The target is a CinA family protein from Erysipelotrichia. Its binding site spans a strand rich in aromatic and aliphatic side chains and a neighbouring helix that mixes small, nonpolar and charged residues.

Target sequence: MMKTQKLVEILKDKKITIGSVESMTGGMFASAITDIEGASGVFKGGLITYNSEEKITLAHVDSKTIDEFGVISWEVASQMAYNGRNLLNVDYCLSVTGNAGPTIEKGSQEIGQIFIAIANKEFIWGFPLNLDGSREKIRRMTVEAMIDAMMSIVK

The starting design is a helical minibinder of 74 residues: MNKEEKKVYKVMKKVLKKAVKKSDKDEDAKPIFMEYGKLQAKHHKKFPKVMKKLSKDFFKNKMKAYQEEFKEDN

Predicted starting complex, target first:
């Protein structure tokens, strides 16, 4: 809550807009941001590409990239962030794909394997993680990591 | 990590530490994060284990806080 409020304040002060393309977090990042009063000035919206097909149809992820690298990959997270930024017309777009468990997804590596990406007009940063814990813990820690990564880049 | 991986890691860790240090001081770290990002683009396909370790370094102290906070809630 406090660090999320700080992120929103920084974004407001710098007149930076953000959006998101979420998979395993199911909208929890968007929910965390929009809990903050005044978030409508900085958070423009997001996509929930929970299944593989929605990454293609909604976020315009190249199906060949999914075939080659799997949905839980640096390459797919990067396309989600890049395309999301353009679709939402924001300064930065955050994306996340990963395996929160308890089962291993097709083409996935390990439970807790997460790829966060953040794109602006010039570049895409990637943050691969391996997290331990229950499904709920992994999802919550992932949202916290997204907030921390965004705050570090825009401060 | 093998010898080549350790070399890439040391170079990128130095840049990452600079970026994080400036950001923690509320100084303009964006140029250094841009440099770090260019190194990610150059190396991520060949050195995925290095990228994973660097990301762990980025979140190092924050990860402890996450684990403690979630553990308290359970």
């Amino acid at each position: 809550m406090m660090k999320t409020q700080k992120l929103v304040e920084i974004l407001k002060d710098k007149k930076i807009t953000i959006g998101s393309v979420e998979s395993m977090t199911g909208g929890m990042f968007a929910s965390a941001i929009t809990d903050i009063e005044g978030a409508s000035g900085v958070f423009k919206g997001g996509l929930i590409t929970y299944n593989s097909e929605e990454k293609i149809t909604l976020a315009h992820v190249d199906s060949k990239t999914i075939d080659e690298f799997g949905v839980i990959s640096w390459e797919v997270a990067s396309q989600m962030a890049y395309n999301g930024r353009n679709l939402l017309n924001v300064d930065y777009c955050l994306s996340v794909t990963g395996n929160a468990g308890p089962t291993i997804e097709k083409g996935s590596q390990e439970i807790g394997q997460i790829f966060i990406a953040i794109a602006n007009k010039e570049f895409i940063w990637g943050f691969p993680l391996n997290l331990d814990g229950s499904r709920e813990k992994i999802r919550r820690m992932t949202v916290e990591a997204m907030i921390d990564a965004m705050m570090s880049i825009v401060k | 990590m093998n010898k080549e991986e350790k070399k890439v890691y040391k170079v990128m860790k130095k840049v990452l530490k600079k970026a994080v240090k400036k950001s923690d001081k509320d100084e303009d770290a964006k140029p250094i994060f841009m440099e770090y990002g260019k190194l990610q683009a150059k190396h991520h396909k060949k050195f995925p284990k290095v990228m994973k370790k660097l990301s762990k370094d980025f979140f190092k102290n924050k990860m402890k806080a996450y684990q403690e906070e979630f553990k308290e809630d359970n």

All structures and binding outcomes here come from computation, not experiment.

At the start, binder helix 2 lies along target F123, W125 and W74. Helix 3 covers the target strand from F127 to L131 and the target helix from K137 to S152. Each candidate adds binder mutations to the template, the best design so far.

S23→D + Q67→E is expected to enhance affinity. In helix 1, D23 still hydrogen-bonds to target S152 and K155, and adds a salt bridge to K155. In helix 3, Q67 only grazes target K137 and M141, whereas E67 pairs with the lysine and rests against the methionine. Matching acids to target lysines plausibly outweighs the packing lost elsewhere at target I153 and A149, though neither mutation is tested alone. This candidate becomes the template.

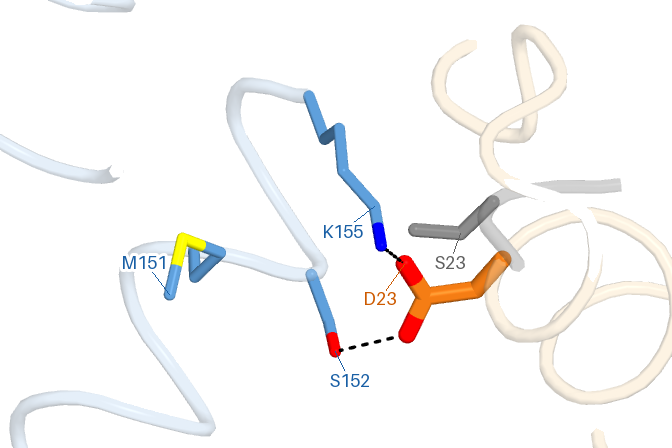
S23→D beside target M151, S152 and K155, with the old side chain gray, the new one orange and target residues blue. The close-ups each come from a single predicted structure, whose polar contacts are dashed; the description keeps to bonds found in a majority of the models.

D23→E + F33→Y is predicted to be strongly deleterious, and no reliable complex emerges. In the template, D23 engages target S152 and K155, while F33 in helix 2 leans on the same serine. A longer acid or an added ring hydroxyl might crowd this corner. The template is unchanged.

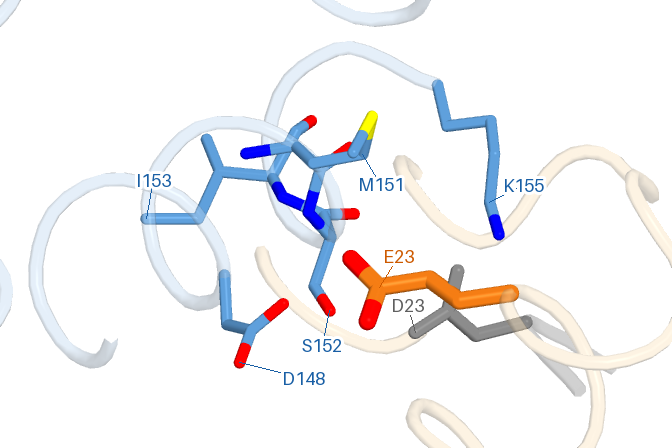
D23→E laid onto the template pose, near target D148, S152 and K155.

For M34→Q + M63→F + Y66→F, the predicted effect is beneficial. Q34 keeps target F123 but releases W125. In helix 3, M63 touches target L129 and L131, while F63 spans L131, M141 and A145, linking strand and helix. F66 gives up the tyrosine's hydrogen bond to target D148 and lies against R140, M141 and E144. Aromatic packing around target M141 may more than repay that bond, although the contributions cannot be separated. All three mutations are carried forward.

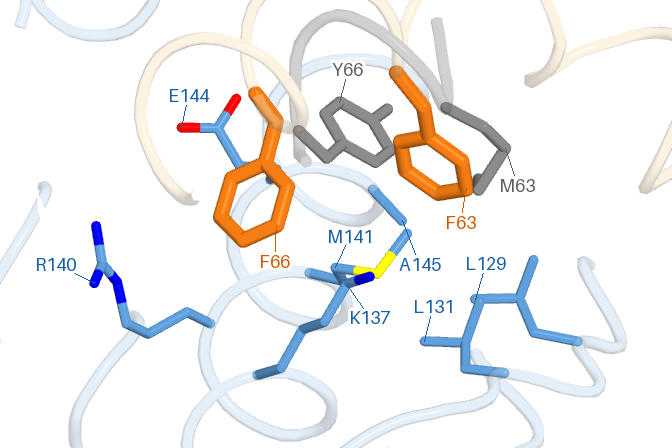
Y66→F and M63→F among target L129, L131, R140, M141, E144 and A145.

H44→L + K62→L + D73→S is expected to reduce affinity sharply, and the binder cannot be placed with confidence. The template's H44 hydrogen-bonds to target W74, its K62 lies against target D148, and its D73 pairs with target R140. Leucine side chains cannot hydrogen-bond and serine has no charge, so lost polar complementarity is a possible cause. None is kept.

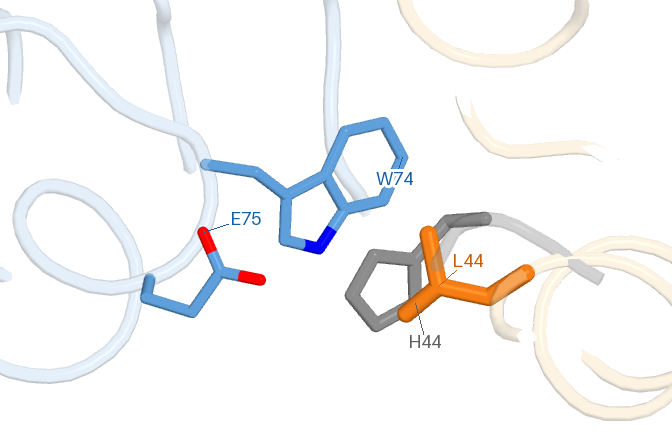
H44→L superimposed on the template pose beside target W74 and E75.

A strongly deleterious effect is predicted for F33→Y + Q34→W, which yields no dependable binding mode. These helix 2 positions contact target S152 and F123, respectively, in the template, and larger side chains may not fit. Tyrosine at 33 now appears in two rejected candidates, which casts suspicion on it without isolating it.

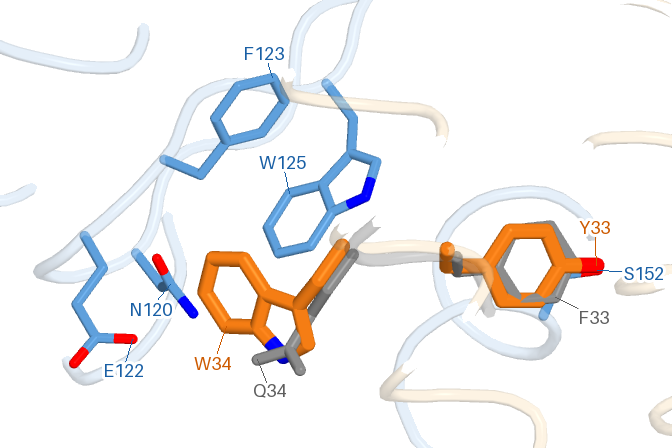
Q34→W and F33→Y near target E122, F123, W125 and S152.

H44→R + F70→L is expected to reduce affinity. R44 stays against target W74 but trades its hydrogen bond there for a salt bridge with E75. Near the end of helix 3, F70 covers target E136, K137 and R140, whereas L70 reaches only K137, and binder E67 loses its salt bridge. A broad ring may suit the long carbon stems of these charged residues better than leucine does. The template stands.

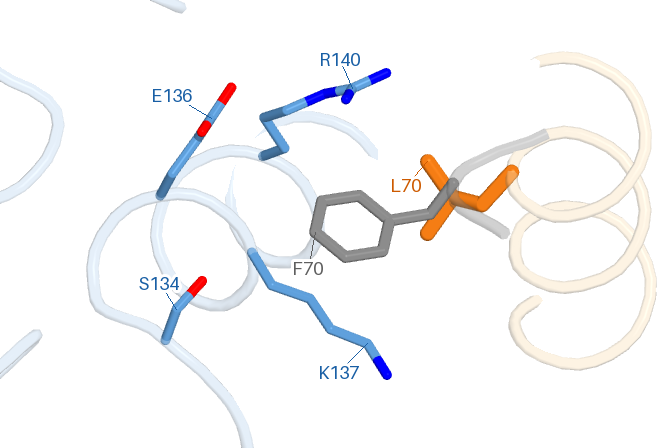
F70→L against target E136, K137 and R140.

G37→A + D73→N is predicted to be beneficial. G37 in helix 2 hardly reaches target W125, but the alanine methyl meets both F123 and W125. N73 gives up the salt bridge to target R140 and finds no stable partner, while binder K30 gains a hydrogen bond to the backbone of target K155. Filling a small gap with a helix-favoring residue is the likelier explanation, though the pair is only assessed together. Both mutations enter the template.

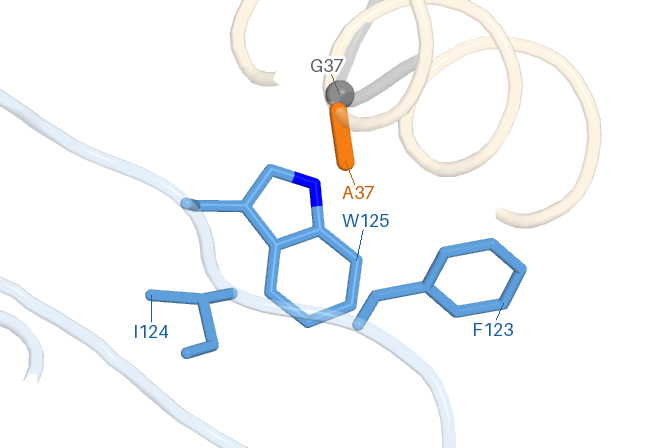
G37→A next to target F123, I124 and W125.

With K52→H + S55→V + F63→M, affinity is expected to fall steeply, and no convincing complex forms. In the template, K52 hydrogen-bonds to target N130, S55 bonds to the backbone of target P128, and F63 now contacts target L129, L131, M141 and A145. Valine lacks the serine hydroxyl and methionine lacks the flat ring, so helix 3 may lose several holds on the strand at once. The candidate is dropped.

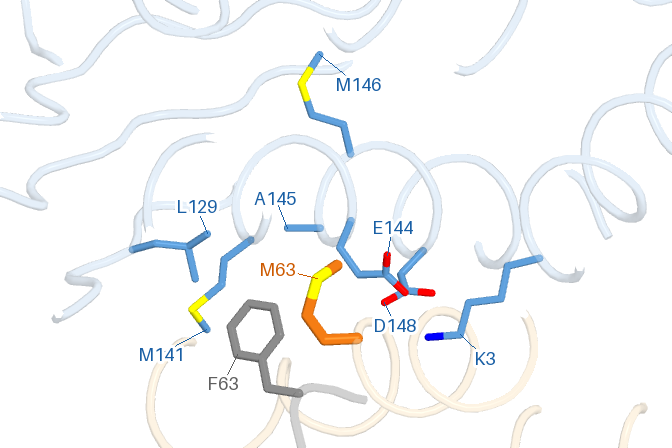
F63→M laid onto the template pose among target L129, M141, E144 and A145.

D26→I + M51→R + F70→S is predicted to be highly deleterious, leaving the binder's position unresolved. The mutations remove a loop acid that pairs with target K6 and K155, put a charge where methionine meets target W74, and strip the ring from target K137 and R140. Any of these could be responsible, and the template is retained.

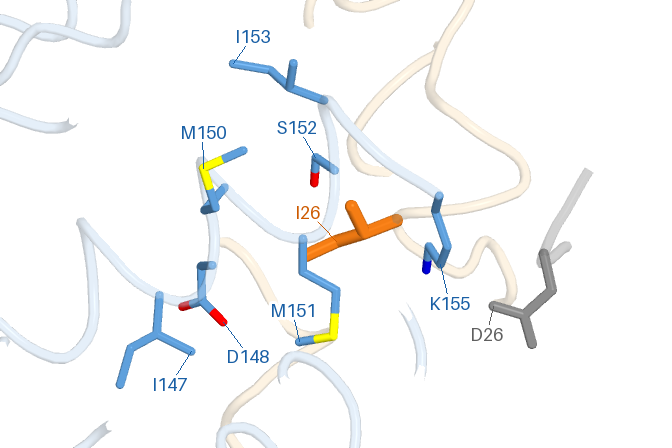
D26→I overlaid on the template pose near target M151, S152, I153 and K155.

D26→K + F33→T is expected to reduce affinity greatly. K26 has no lasting contact, as might be anticipated when a positive charge replaces an acid facing target K6 and K155. T33 preserves the backbone hydrogen bond to target W125 but no longer packs against S152. Binder D23 and K30 also lose hydrogen bonds, suggesting that the whole grip on the target's C-terminus loosens. Neither mutation is adopted.

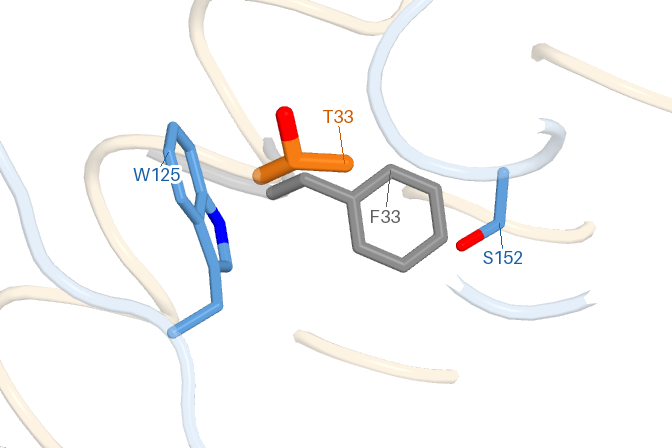
F33→T with target W125 and S152.

The prediction for A37→E + K45→D + F58→I is strongly deleterious, with no trustworthy placement. E37 brings a charge to the spot where alanine meets target F123 and W125, and D45 puts an acid near target E75. I58 removes the helix 3 ring that covers target F127, A149 and S152. Crowding, repulsion and lost packing are all plausible, and the template stays.

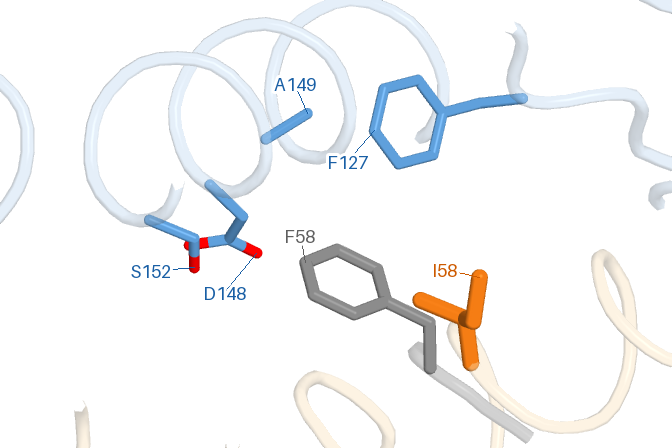
F58→I laid onto the template pose beside target F127, D148, A149 and S152.

K38→Y + F59→W + F63→L is predicted to be deleterious. Y38 loses the lysine's contact with target F123. W59 keeps the packing on target F127, L129 and A145 and adds a hydrogen bond to the P128 backbone. L63, however, retains only target M141, leaving L129, L131 and A145. The new bond apparently does not make up for the thinner packing, and the candidate is set aside.

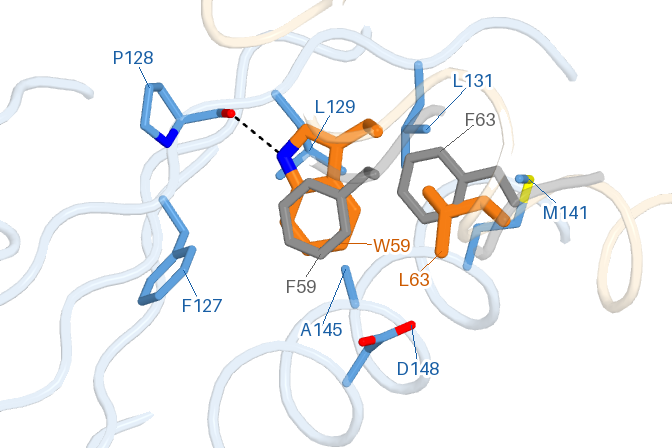
F59→W and F63→L among target F127, P128, L129, L131, M141 and A145.

A large reduction in affinity is expected from F58→Y + F66→W. Y58 holds target F127 but loses A149 and S152, and W66 holds target M141 and E144 but loses R140. The backbone of binder F33 also stops bonding to target W125. The bulkier side chains may shift the binder off its seat, so both phenylalanines remain in the template.

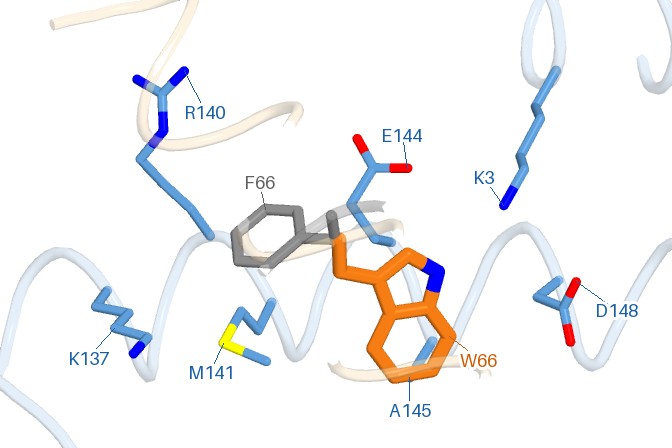
F66→W near target R140, M141, E144, A145 and D148.

F58→N + F63→M is predicted to be severely deleterious and gives no credible bound arrangement. Both template rings bridge the target's strand and helix, F58 at target F127 and A149, and F63 at target L131 and M141. A small polar amide and a flexible thioether probably cover this nonpolar seam less well. The template is unchanged.

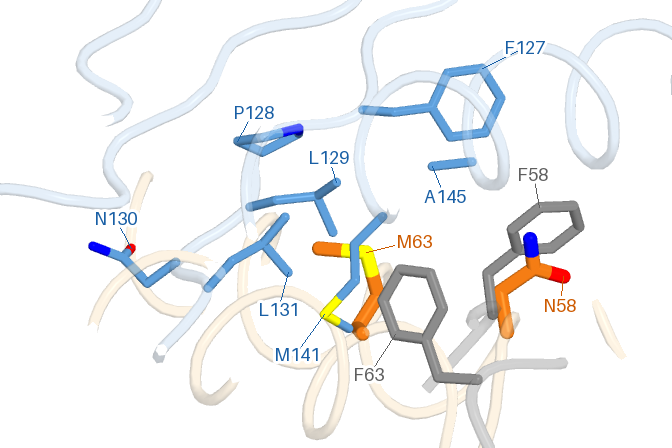
F63→M and F58→N superimposed on the template pose, with target F127, L129, L131, M141 and A145.

K38→R + F58→Y is expected to reduce affinity markedly. R38 touches target F123 just as lysine does. Y58 keeps target F127 but exchanges A149 and S152 for L129, and the backbone bond from binder F33 to target W125 disappears again. New hydrogen bonds to target Y92 and E75 do not rescue the candidate. The repeated pattern suggests that position 58 has little room for a hydroxyl, though tyrosine is never tried there alone. Neither mutation is kept.

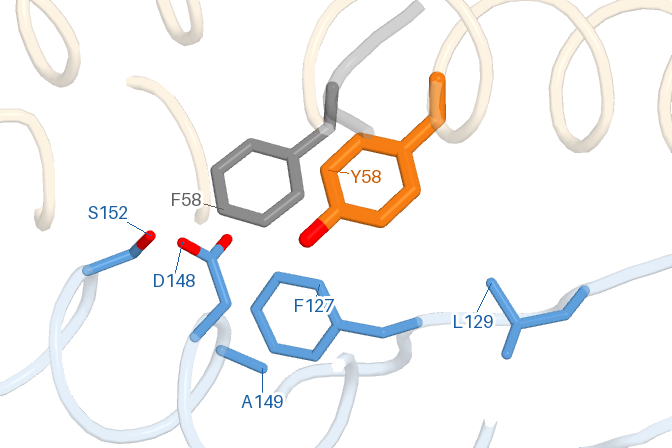
F58→Y among target F127, L129, D148, A149 and S152.

For F59→M + K62→R, the predicted effect is strongly deleterious. F59 sits on target F127, L129 and A145, whereas M59 moves to L129, L131 and M141. R62 turns simple packing on target D148 into a salt bridge and adds a hydrogen bond to S152. Meanwhile, binder F33 and K30 lose their hydrogen bonds to target W125 and K155. The polar gains seem unable to offset a rearranged core, and the template stands.

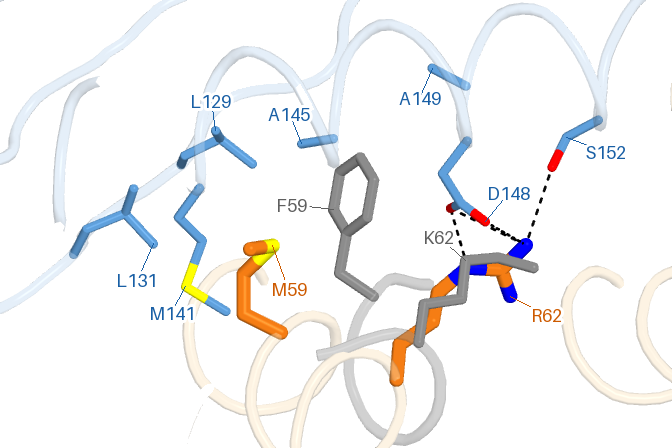
F59→M and K62→R with target L129, L131, M141, D148 and S152.

The best design overall carries S23→D + M34→Q + G37→A + M63→F + Y66→F + Q67→E + D73→N. Its interface is modelled with confidence, and it is predicted to bind far better than the starting design.

Final sequence: MNKEEKKVYKVMKKVLKKAVKKDDKDEDAKPIFQEYAKLQAKHHKKFPKVMKKLSKDFFKNKFKAFEEEFKENN

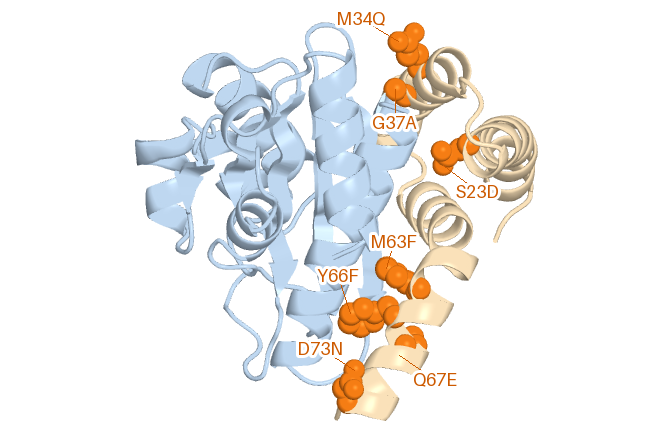
The whole final complex, with the target pale blue, the binder pale orange and side chains that differ from the start as orange spheres.

The predictions favor a row of phenylalanines along binder helix 3. F58, F59 and F63 cover the seam between the target's strand and helix, while F66 and F70 lie over target M141, R140 and K137. On helix 2, they favor F33 against target S152, with its backbone bonded to W125, and a small nonpolar A37 against target F123 and W125.

Around this core, the favored binder offers acids to target lysines: D23 and D26 to K155, D26 also to K6, and E67 to K137. It retains hydrogen-bonding side chains at 44, 52 and 55 for target W74, N130 and P128. The bonds made by binder Y66 and D73 appear dispensable.

Because every candidate combines mutations, the cautions are inferences. The predictions disfavor tyrosine at 33 or 58, nonaromatic replacements for the interface phenylalanines, and loss of the acid at 26. They also argue against trading aromatic packing for an extra hydrogen bond or salt bridge.